An exposed β-strand edge poses a double chemical problem: its backbone needs hydrogen-bond partners in the proper register, while the nonpolar side chains beside it need cover from water. The site considered here, on the cell shape determination protein CcmA from Eubacteriales, combines such strands with loops of mixed polarity.

Target sequence: MDKKFFQSEKFNDMQNDEIYGYLESSDDLLIRGEINGDVFCRGTVYCSGTITGNIRANQVQLYHSHVTGDITCRKIYTDDVSDVQGFIIAESGSVCCRVGGEITITGTPSLSFNQK

Starting minibinder, 94 residues: HSKEKQRKKKVVEVDLPIVSADGKKIIKKHFIIPLDIEYDPEKGNLTAKMPIKIKGLNIDIDDAYKVVYEYIEKKLKKALDKGAKTVEEIVEEL

Co-folded model of the target and the binder:
């Protein structure tokens, strides 16, 4: 499989585009088309299209969108008509849609209790 | 007595009520909480890492975290208040 890299320091609008391979961005992404591959974004992924692959981002927002893979992020927000077929790892947010896998909530790394 | 830190992993499964993601109702969800516990009885230090696993929809992640955190914190604090000497005694409270 041939994967192609796209890096941008600017907000990218992927409206009506079909992309094959790995999508990478240091800026926020607006995805309205179809991505056939994984997405890595250092910022926020705003998705209203289809992603056939995994998402790794700081924040993910799904609106009328479909994700076949897994999502790993800090914050996630979805509407109630989207769907995620994989698992979700997130620290916070709300997931109103169907998720095929487990949602793993990552909290503060430890509970700590007093000395005697 | 022992100066060594003790470590034990424990998976806690519990049903707890959370606020739905739309905020309109209370829903009961099944949580899987794989705890990784370290206990130093000499210093009285107890730490626990707790990723929280949940299935379903309509999940307010912030409320789910808060509800689970409070549940586990109460259990662990109760074990310490009872004077647990070992990590095994800590886990018995869970």
């Amino acid at each position: 499989m041939d994967k192609k890299f796209f890096q941008s320091e600017k907000f990218n609008d992927m409206q009506n585009d079909e992309i094959y391979g790995y999508l990478e961005s240091s800026d926020d992404l607006l995805i309205r088309g179809e991505i056939n591959g994984d997405v890595f974004c250092r910022g926020t992924v705003y998705c209203s299209g289809t992603i056939t692959g995994n998402i790794r981002a700081n924040q993910v927002q799904l609106y009328h969108s479909h994700v076949t893979g897994d999502i790993t992020c800090r914050k996630i927000y979805t509407d109630d008509v989207s769907d995620v077929q994989g698992f979700i790892i997130a620290e916070s947010g709300s997931v109103c849609c169907r998720v095929g896998g487990e949602i793993t909530i990552t909290g503060t790394p430890s509970l700590s209790f007093n000395q005697k | 007595h022992s100066k060594e830190k003790q470590r034990k992993k424990k998976v806690v499964e519990v049903d707890l009520p959370i606020v739905s993601a739309d905020g309109k109702k209370i829903i009961k969800k099944h949580f899987i909480i794989p705890l990784d516990i370290e206990y130093d009885p000499e210093k009285g230090n107890l730490t626990a890492k707790m990723p929280i696993k949940i299935k379903g929809l309509n999940i307010d992640i912030d409320d789910a975290y808060k509800v689970v955190y409070e549940y586990i914190e109460k259990k662990l604090k109760k074990a310490l208040d009872k004077g647990a000497k070992t990590v095994e005694e800590i886990v018995e409270e869970l």

All structures are predicted, and every effect on binding is computed from them rather than measured.

In the starting complex, the binder's third strand pairs with the backbone of target I103, I105, L111 and F113. The following loop meets target V95, and the first helix runs from target S92 to F113. Each round tests a variant against the reference, the best design so far.

Round 1 combines T47I and I54L in the strand with K77Q in the helix. The original side chains rest against target S112, I103 and F113, respectively. Set against the reference, the variant is a weaker predicted binder. It has no reliable pose, and the loss cannot be assigned to one replacement.

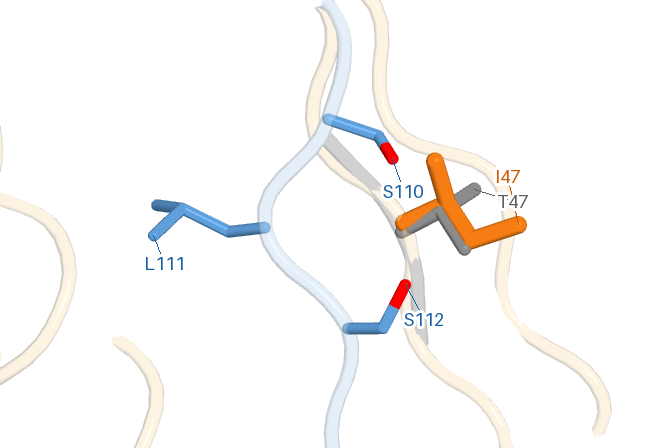
T47I laid onto the earlier pose near target S110, L111 and S112, with the old side chain gray, the new one orange and target residues blue. The close-ups each come from a single predicted structure, whose polar contacts are dashed; the discussion ignores those that don't recur across predictions.

Round 2 makes I61H in the helix, where isoleucine touches target S92, G93 and I105 and shares a backbone hydrogen bond with G93. In this model, the replacement appears to weaken binding. The histidine cannot be placed with confidence, but a polar ring may cover target I105 less well than an aliphatic chain.

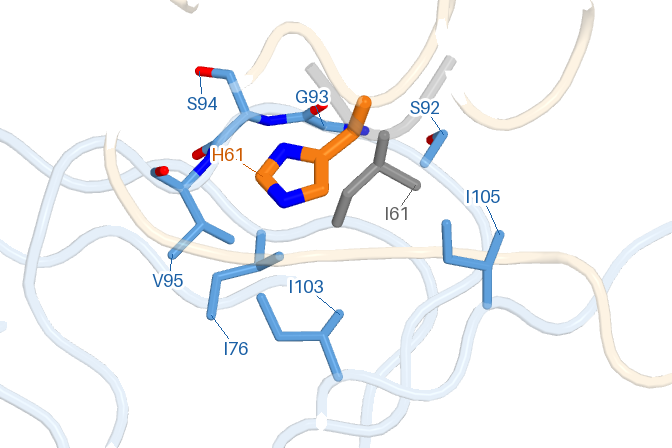
I61H laid onto the earlier pose near target S92, G93 and I105.

Round 3 tests K55Y, at a loop lysine lying against target E102. Predicted affinity goes down. No dependable pose emerges, although removing a positive charge beside the glutamate is a plausible cost.

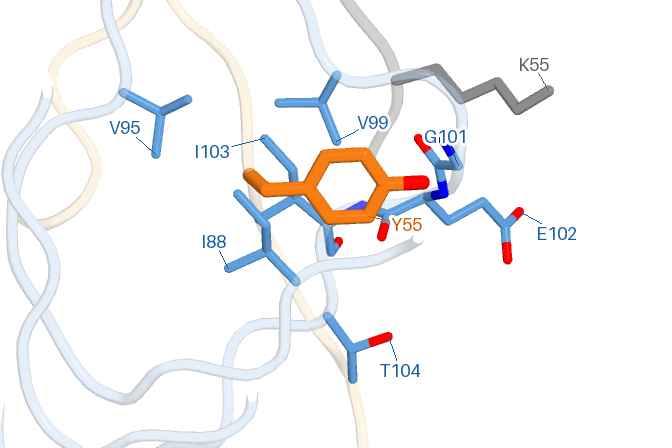
K55Y laid onto the earlier pose near target G101, E102 and I103.

Round 4 introduces I52E, K55N and D62I. Binder I52 pairs with and covers target I105, while K55 meets target E102 and D62 meets target S92. The variant is expected to bind more weakly than the reference. Its geometry is uncertain; a carboxylate facing nonpolar I105 is one possible cause.

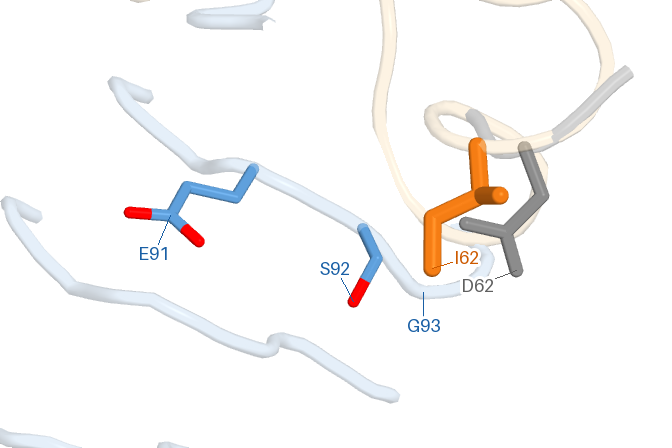
D62I laid onto the earlier pose near target E91, S92 and G93.

Round 5 combines K49D, I72M and V91A. Strand residue K49 grazes target P109, helix residue I72 sits against target L111, and V91 in the second helix has no steady target partner. Modelled binding appears worse. Without a trustworthy pose, the contacts offer no explanation, and the starting design remains the reference.

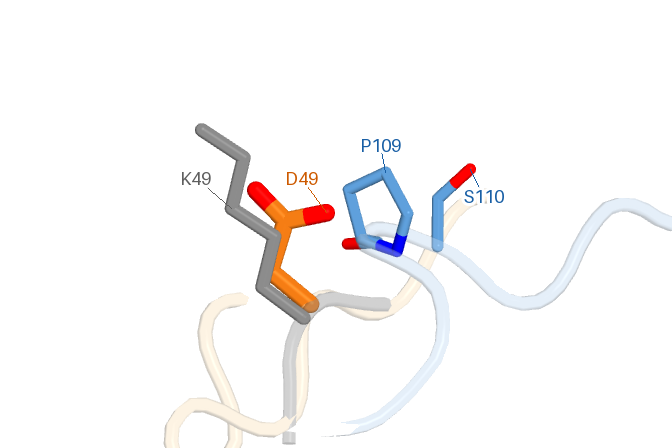
K49D laid onto the earlier pose near target P109 and S110.

Round 6 makes Y65A in the first helix, where tyrosine lies on target I105 and hydrogen-bonds to the backbone of target T108. Predicted affinity rises sharply, and the variant becomes the reference. Alanine only brushes those two residues, but binder Y69 gains contact with target P109. Removing the ring probably lets the helix fit this target loop better, outweighing the lost hydrogen bond.

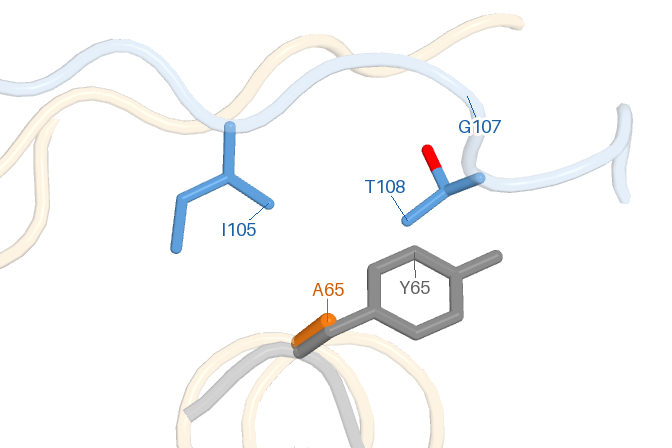
Y65A with target I105, G107 and T108.

Round 7 tests A21H, E73L and L76W. Loop residue A21 skims target S94 and C96; in the helix, E73 touches target L111 and F113, and L76 touches F113. The variant is a far weaker predicted binder than the reference. No pose is secure, though tryptophan could crowd the already well-surrounded F113.

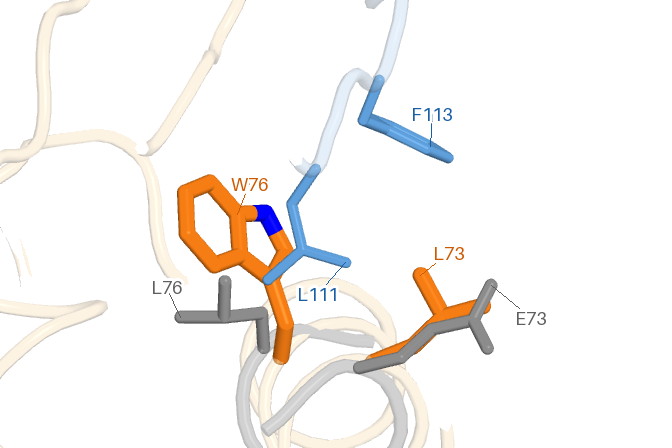
E73L and L76W with target L111 and F113.

Round 8 makes A65W, replacing the alanine that lightly touches target I105 and T108. In the model, this leaves binding far worse. Tryptophan presses against target T108, and the contact between binder Y69 and target P109 disappears. With tyrosine and tryptophan both ranking well below alanine, bulk here seems to obstruct the neighboring fit.

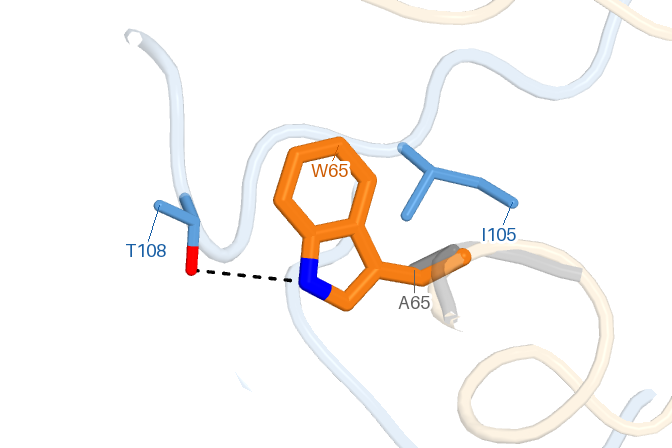
A65W with target I105 and T108.

Round 9 introduces I52L, I54M and E73A. The isoleucines pair with and cover target I105 and I103, respectively, and E73 meets target L111 and F113. Computed affinity falls steeply. Strand pairing survives, M54 also reaches target I105, and binder A48 gains contact with target L111, but A73 no longer reaches F113. Less cover for F113, or the loss of two strand-favoring β-branched residues, may outweigh these additions.

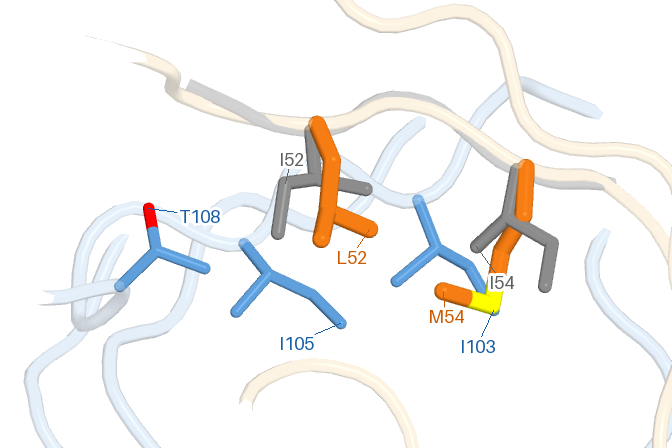
I52L and I54M with target I103, I105 and T108.

Round 10 combines I52M, K53H and I54V, at strand positions touching target I105, E102 and I103, respectively. The variant is predicted to bind less strongly than the reference. Those contacts persist, H53 hydrogen-bonds to target T104, and binder M50, M52 and Y69 all reach target T108. The contacts do not explain the decline, though methionine's flexibility or the lost lysine charge could contribute.

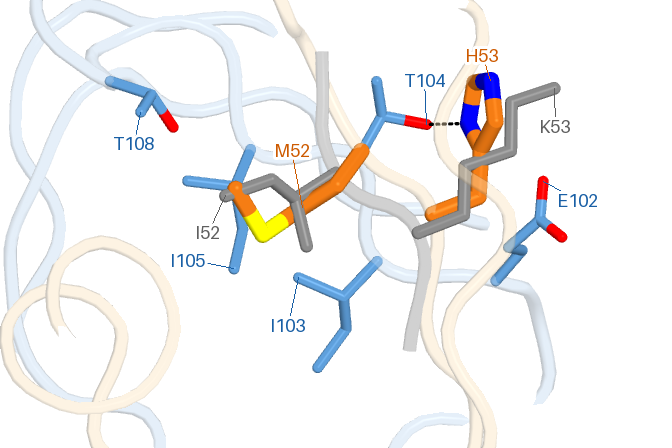
I52M and K53H with target E102, T104, I105 and T108.

Round 11 tests I61R, at the isoleucine seated against target S92, G93 and I105. Binding appears far worse in the model, and no credible pose results. As with histidine, the likely difficulty is a larger, polar side chain in a space suited to hydrocarbon.

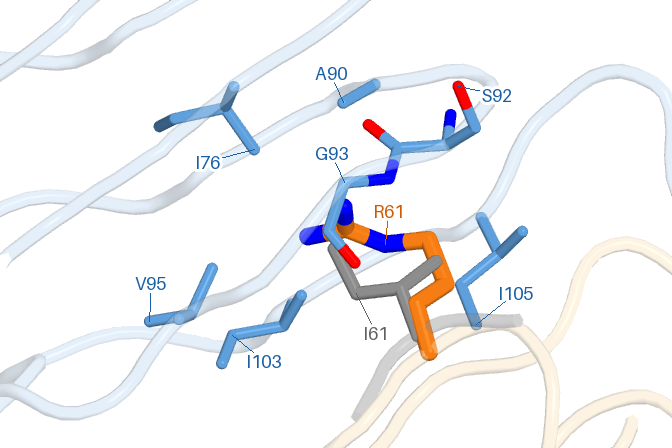
I61R with target S92, G93, V95, I103 and I105.

Round 12 makes T47N, I52F and K53Y along the strand, where the old residues meet target S112, I105 and E102, respectively. Predicted affinity drops sharply. N47 hydrogen-bonds to S112 and Y53 moves to target T104. F52 still touches I105 but loses its backbone hydrogen bond, and binder I54 loses side-chain contact with target I103. The aromatic rings may disturb the pairing of the strands.

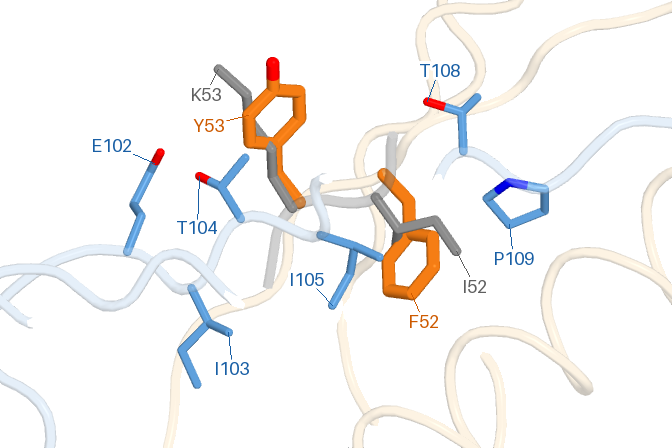
I52F and K53Y with target E102, I103, T104 and I105.

Round 13 introduces L57K, at a loop leucine in glancing contact with target V95, C96, C97 and R98. The variant is a far stronger predicted binder and becomes the reference, retaining Y65A. Lysine touches the same residues just as lightly, while binder I52 gains contact with target T108. A polar residue may suit this loop better, but the local contacts do not account for so large a gain.

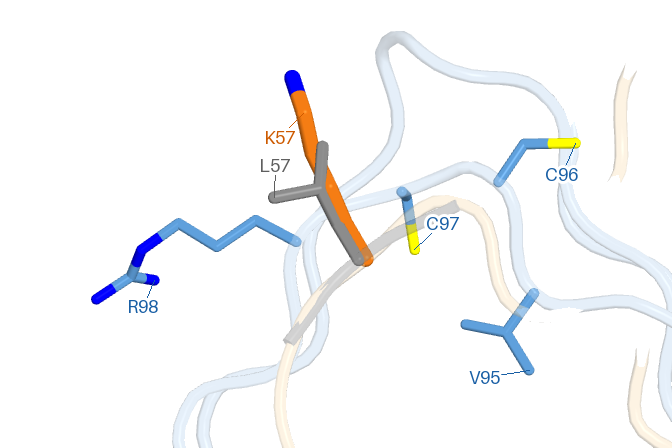
L57K with target V95, C96, C97 and R98.

Round 14 combines P51L, I54V and E73K. Strand residue P51 grazes target I105, I54 pairs with and covers target I103, and E73 lies against target L111 and F113. Modelled binding improves, and all three replacements are carried forward. L51 rests on target T106, while V54 and K73 keep their predecessors' partners. Binder K53 also reaches target T104, and binder D62 hydrogen-bonds to target S92. Replacing proline restores a backbone NH and may regularize the strand, although its contribution is not isolated.

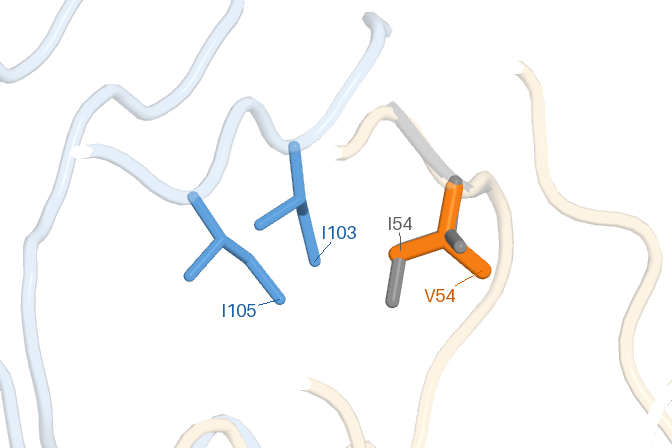
I54V with target I103 and I105.

Round 15 tests A48W, K57F and D62H. A48 pairs with the backbone of target L111, K57 skirts target V95 through R98, and D62 hydrogen-bonds to target S92. Expected affinity is much lower. W48 spreads over target L111, S112 and F113, and F57 meets target C97, but H62 has no steady partner. Binder M50, L51 and I59 lose contact with target L111, T106 and I103, respectively, suggesting that added bulk displaces existing packing.

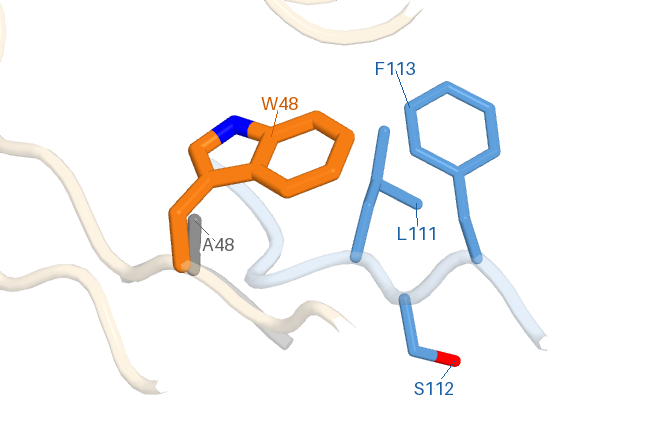
A48W with target L111, S112 and F113.

Round 16 makes N58I, at a loop residue whose backbone hydrogen-bonds to target V95. Against the reference, the variant is a weaker predicted binder. That bond remains, but binder I59 loses contact with target I103, and binder D62 loses its hydrogen bond to target S92. Asparagine may allow a loop conformation that β-branched isoleucine resists.

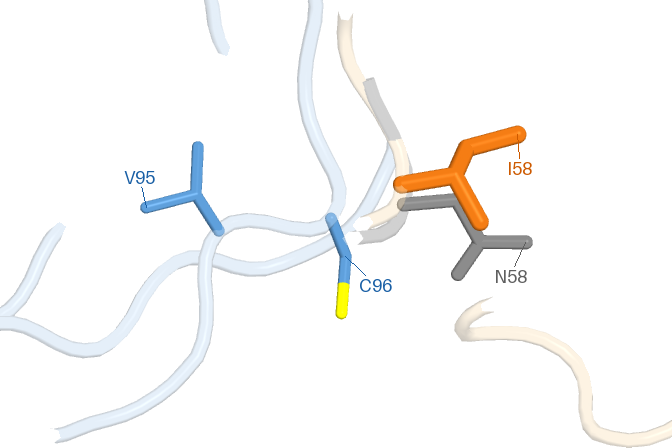
N58I with target V95 and C96.

Round 17 introduces K49H, K57Y and A65N. The old residues make only light contacts: K49 with target S110, K57 with target V95 through R98, and A65 with target I105 and T108. In this model, binding becomes far worse. H49 meets target T108, Y57 grazes target I103, and N65 hydrogen-bonds to the backbone of target E91. The pose shifts, with binder G44 pairing with target F113 instead of Q115, and binder L46 with target L111 instead of F113. This two-residue slip probably underlies the loss, but no single replacement can be blamed.

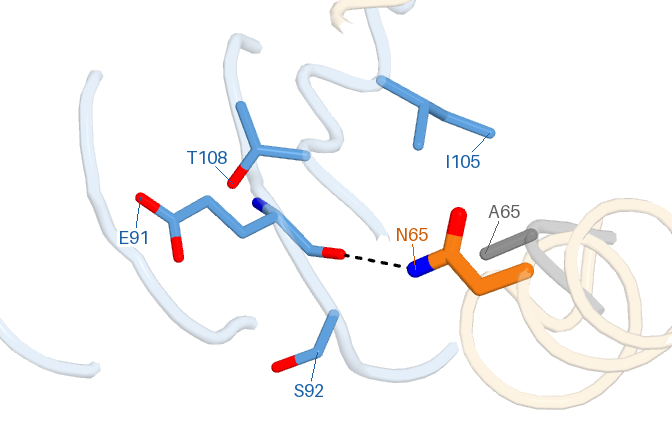
A65N with target E91, S92, I105 and T108.

Round 18 tests N45S, at a strand position that only brushes target F113 and N114. Predicted affinity is essentially flat, and the reference is kept. Serine makes the same marginal contacts, suggesting that either small polar residue serves here.

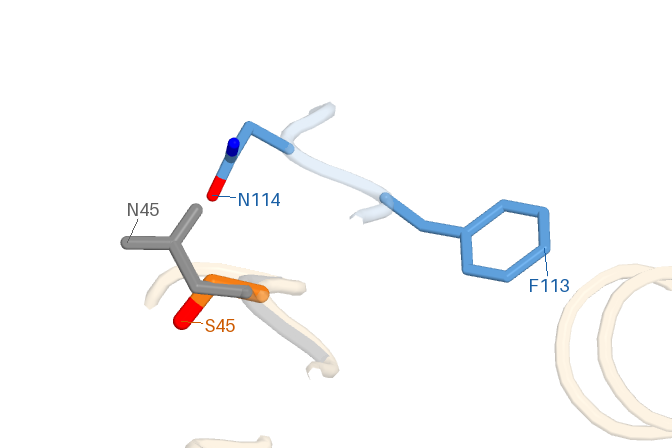
N45S with target F113 and N114.

The best design overall is the round 14 variant, carrying P51L, I54V, L57K, Y65A and E73K. It ranks far above the start in predicted binding, and its interface is modelled with confidence.

Final sequence: HSKEKQRKKKVVEVDLPIVSADGKKIIKKHFIIPLDIEYDPEKGNLTAKMLIKVKGKNIDIDDAAKVVYEYIKKKLKKALDKGAKTVEEIVEEL

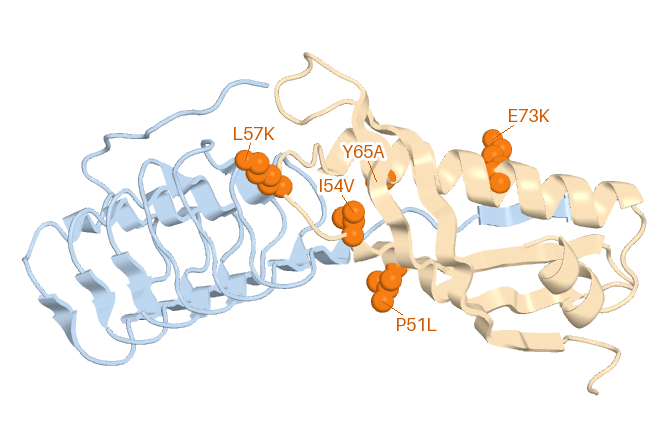
The final complex, with the target pale blue, the binder pale orange and side chains that differ from the start as orange spheres.

The predictions favor a binder strand held in register, with G44, L46, A48, I52 and V54 pairing with target Q115, F113, L111, I105 and I103, respectively. The best design has β-branched aliphatic residues at binder positions 52 and 54, leucine at 51, and lysines at 53 and 55 beside target E102. Its loop favors lysine over leucine at 57 and asparagine over isoleucine at 58. In the helix, the preference is for aliphatic I61 and small A65, accompanied by D62 bonding to target S92 and by Y69, I72, K73, L76, K77 and L80 covering the target from T108 to Q115.

Single replacements argue against large aromatics at binder positions 55 and 65 and bulky polar residues at 61. Combined replacements suggest, less firmly, avoiding charge or aromatic bulk at 52 and tryptophan at 48 or 76. Overall, the models favor side chains that preserve strand pairing and the fit of the helix over those that add a local contact at their neighbors' expense.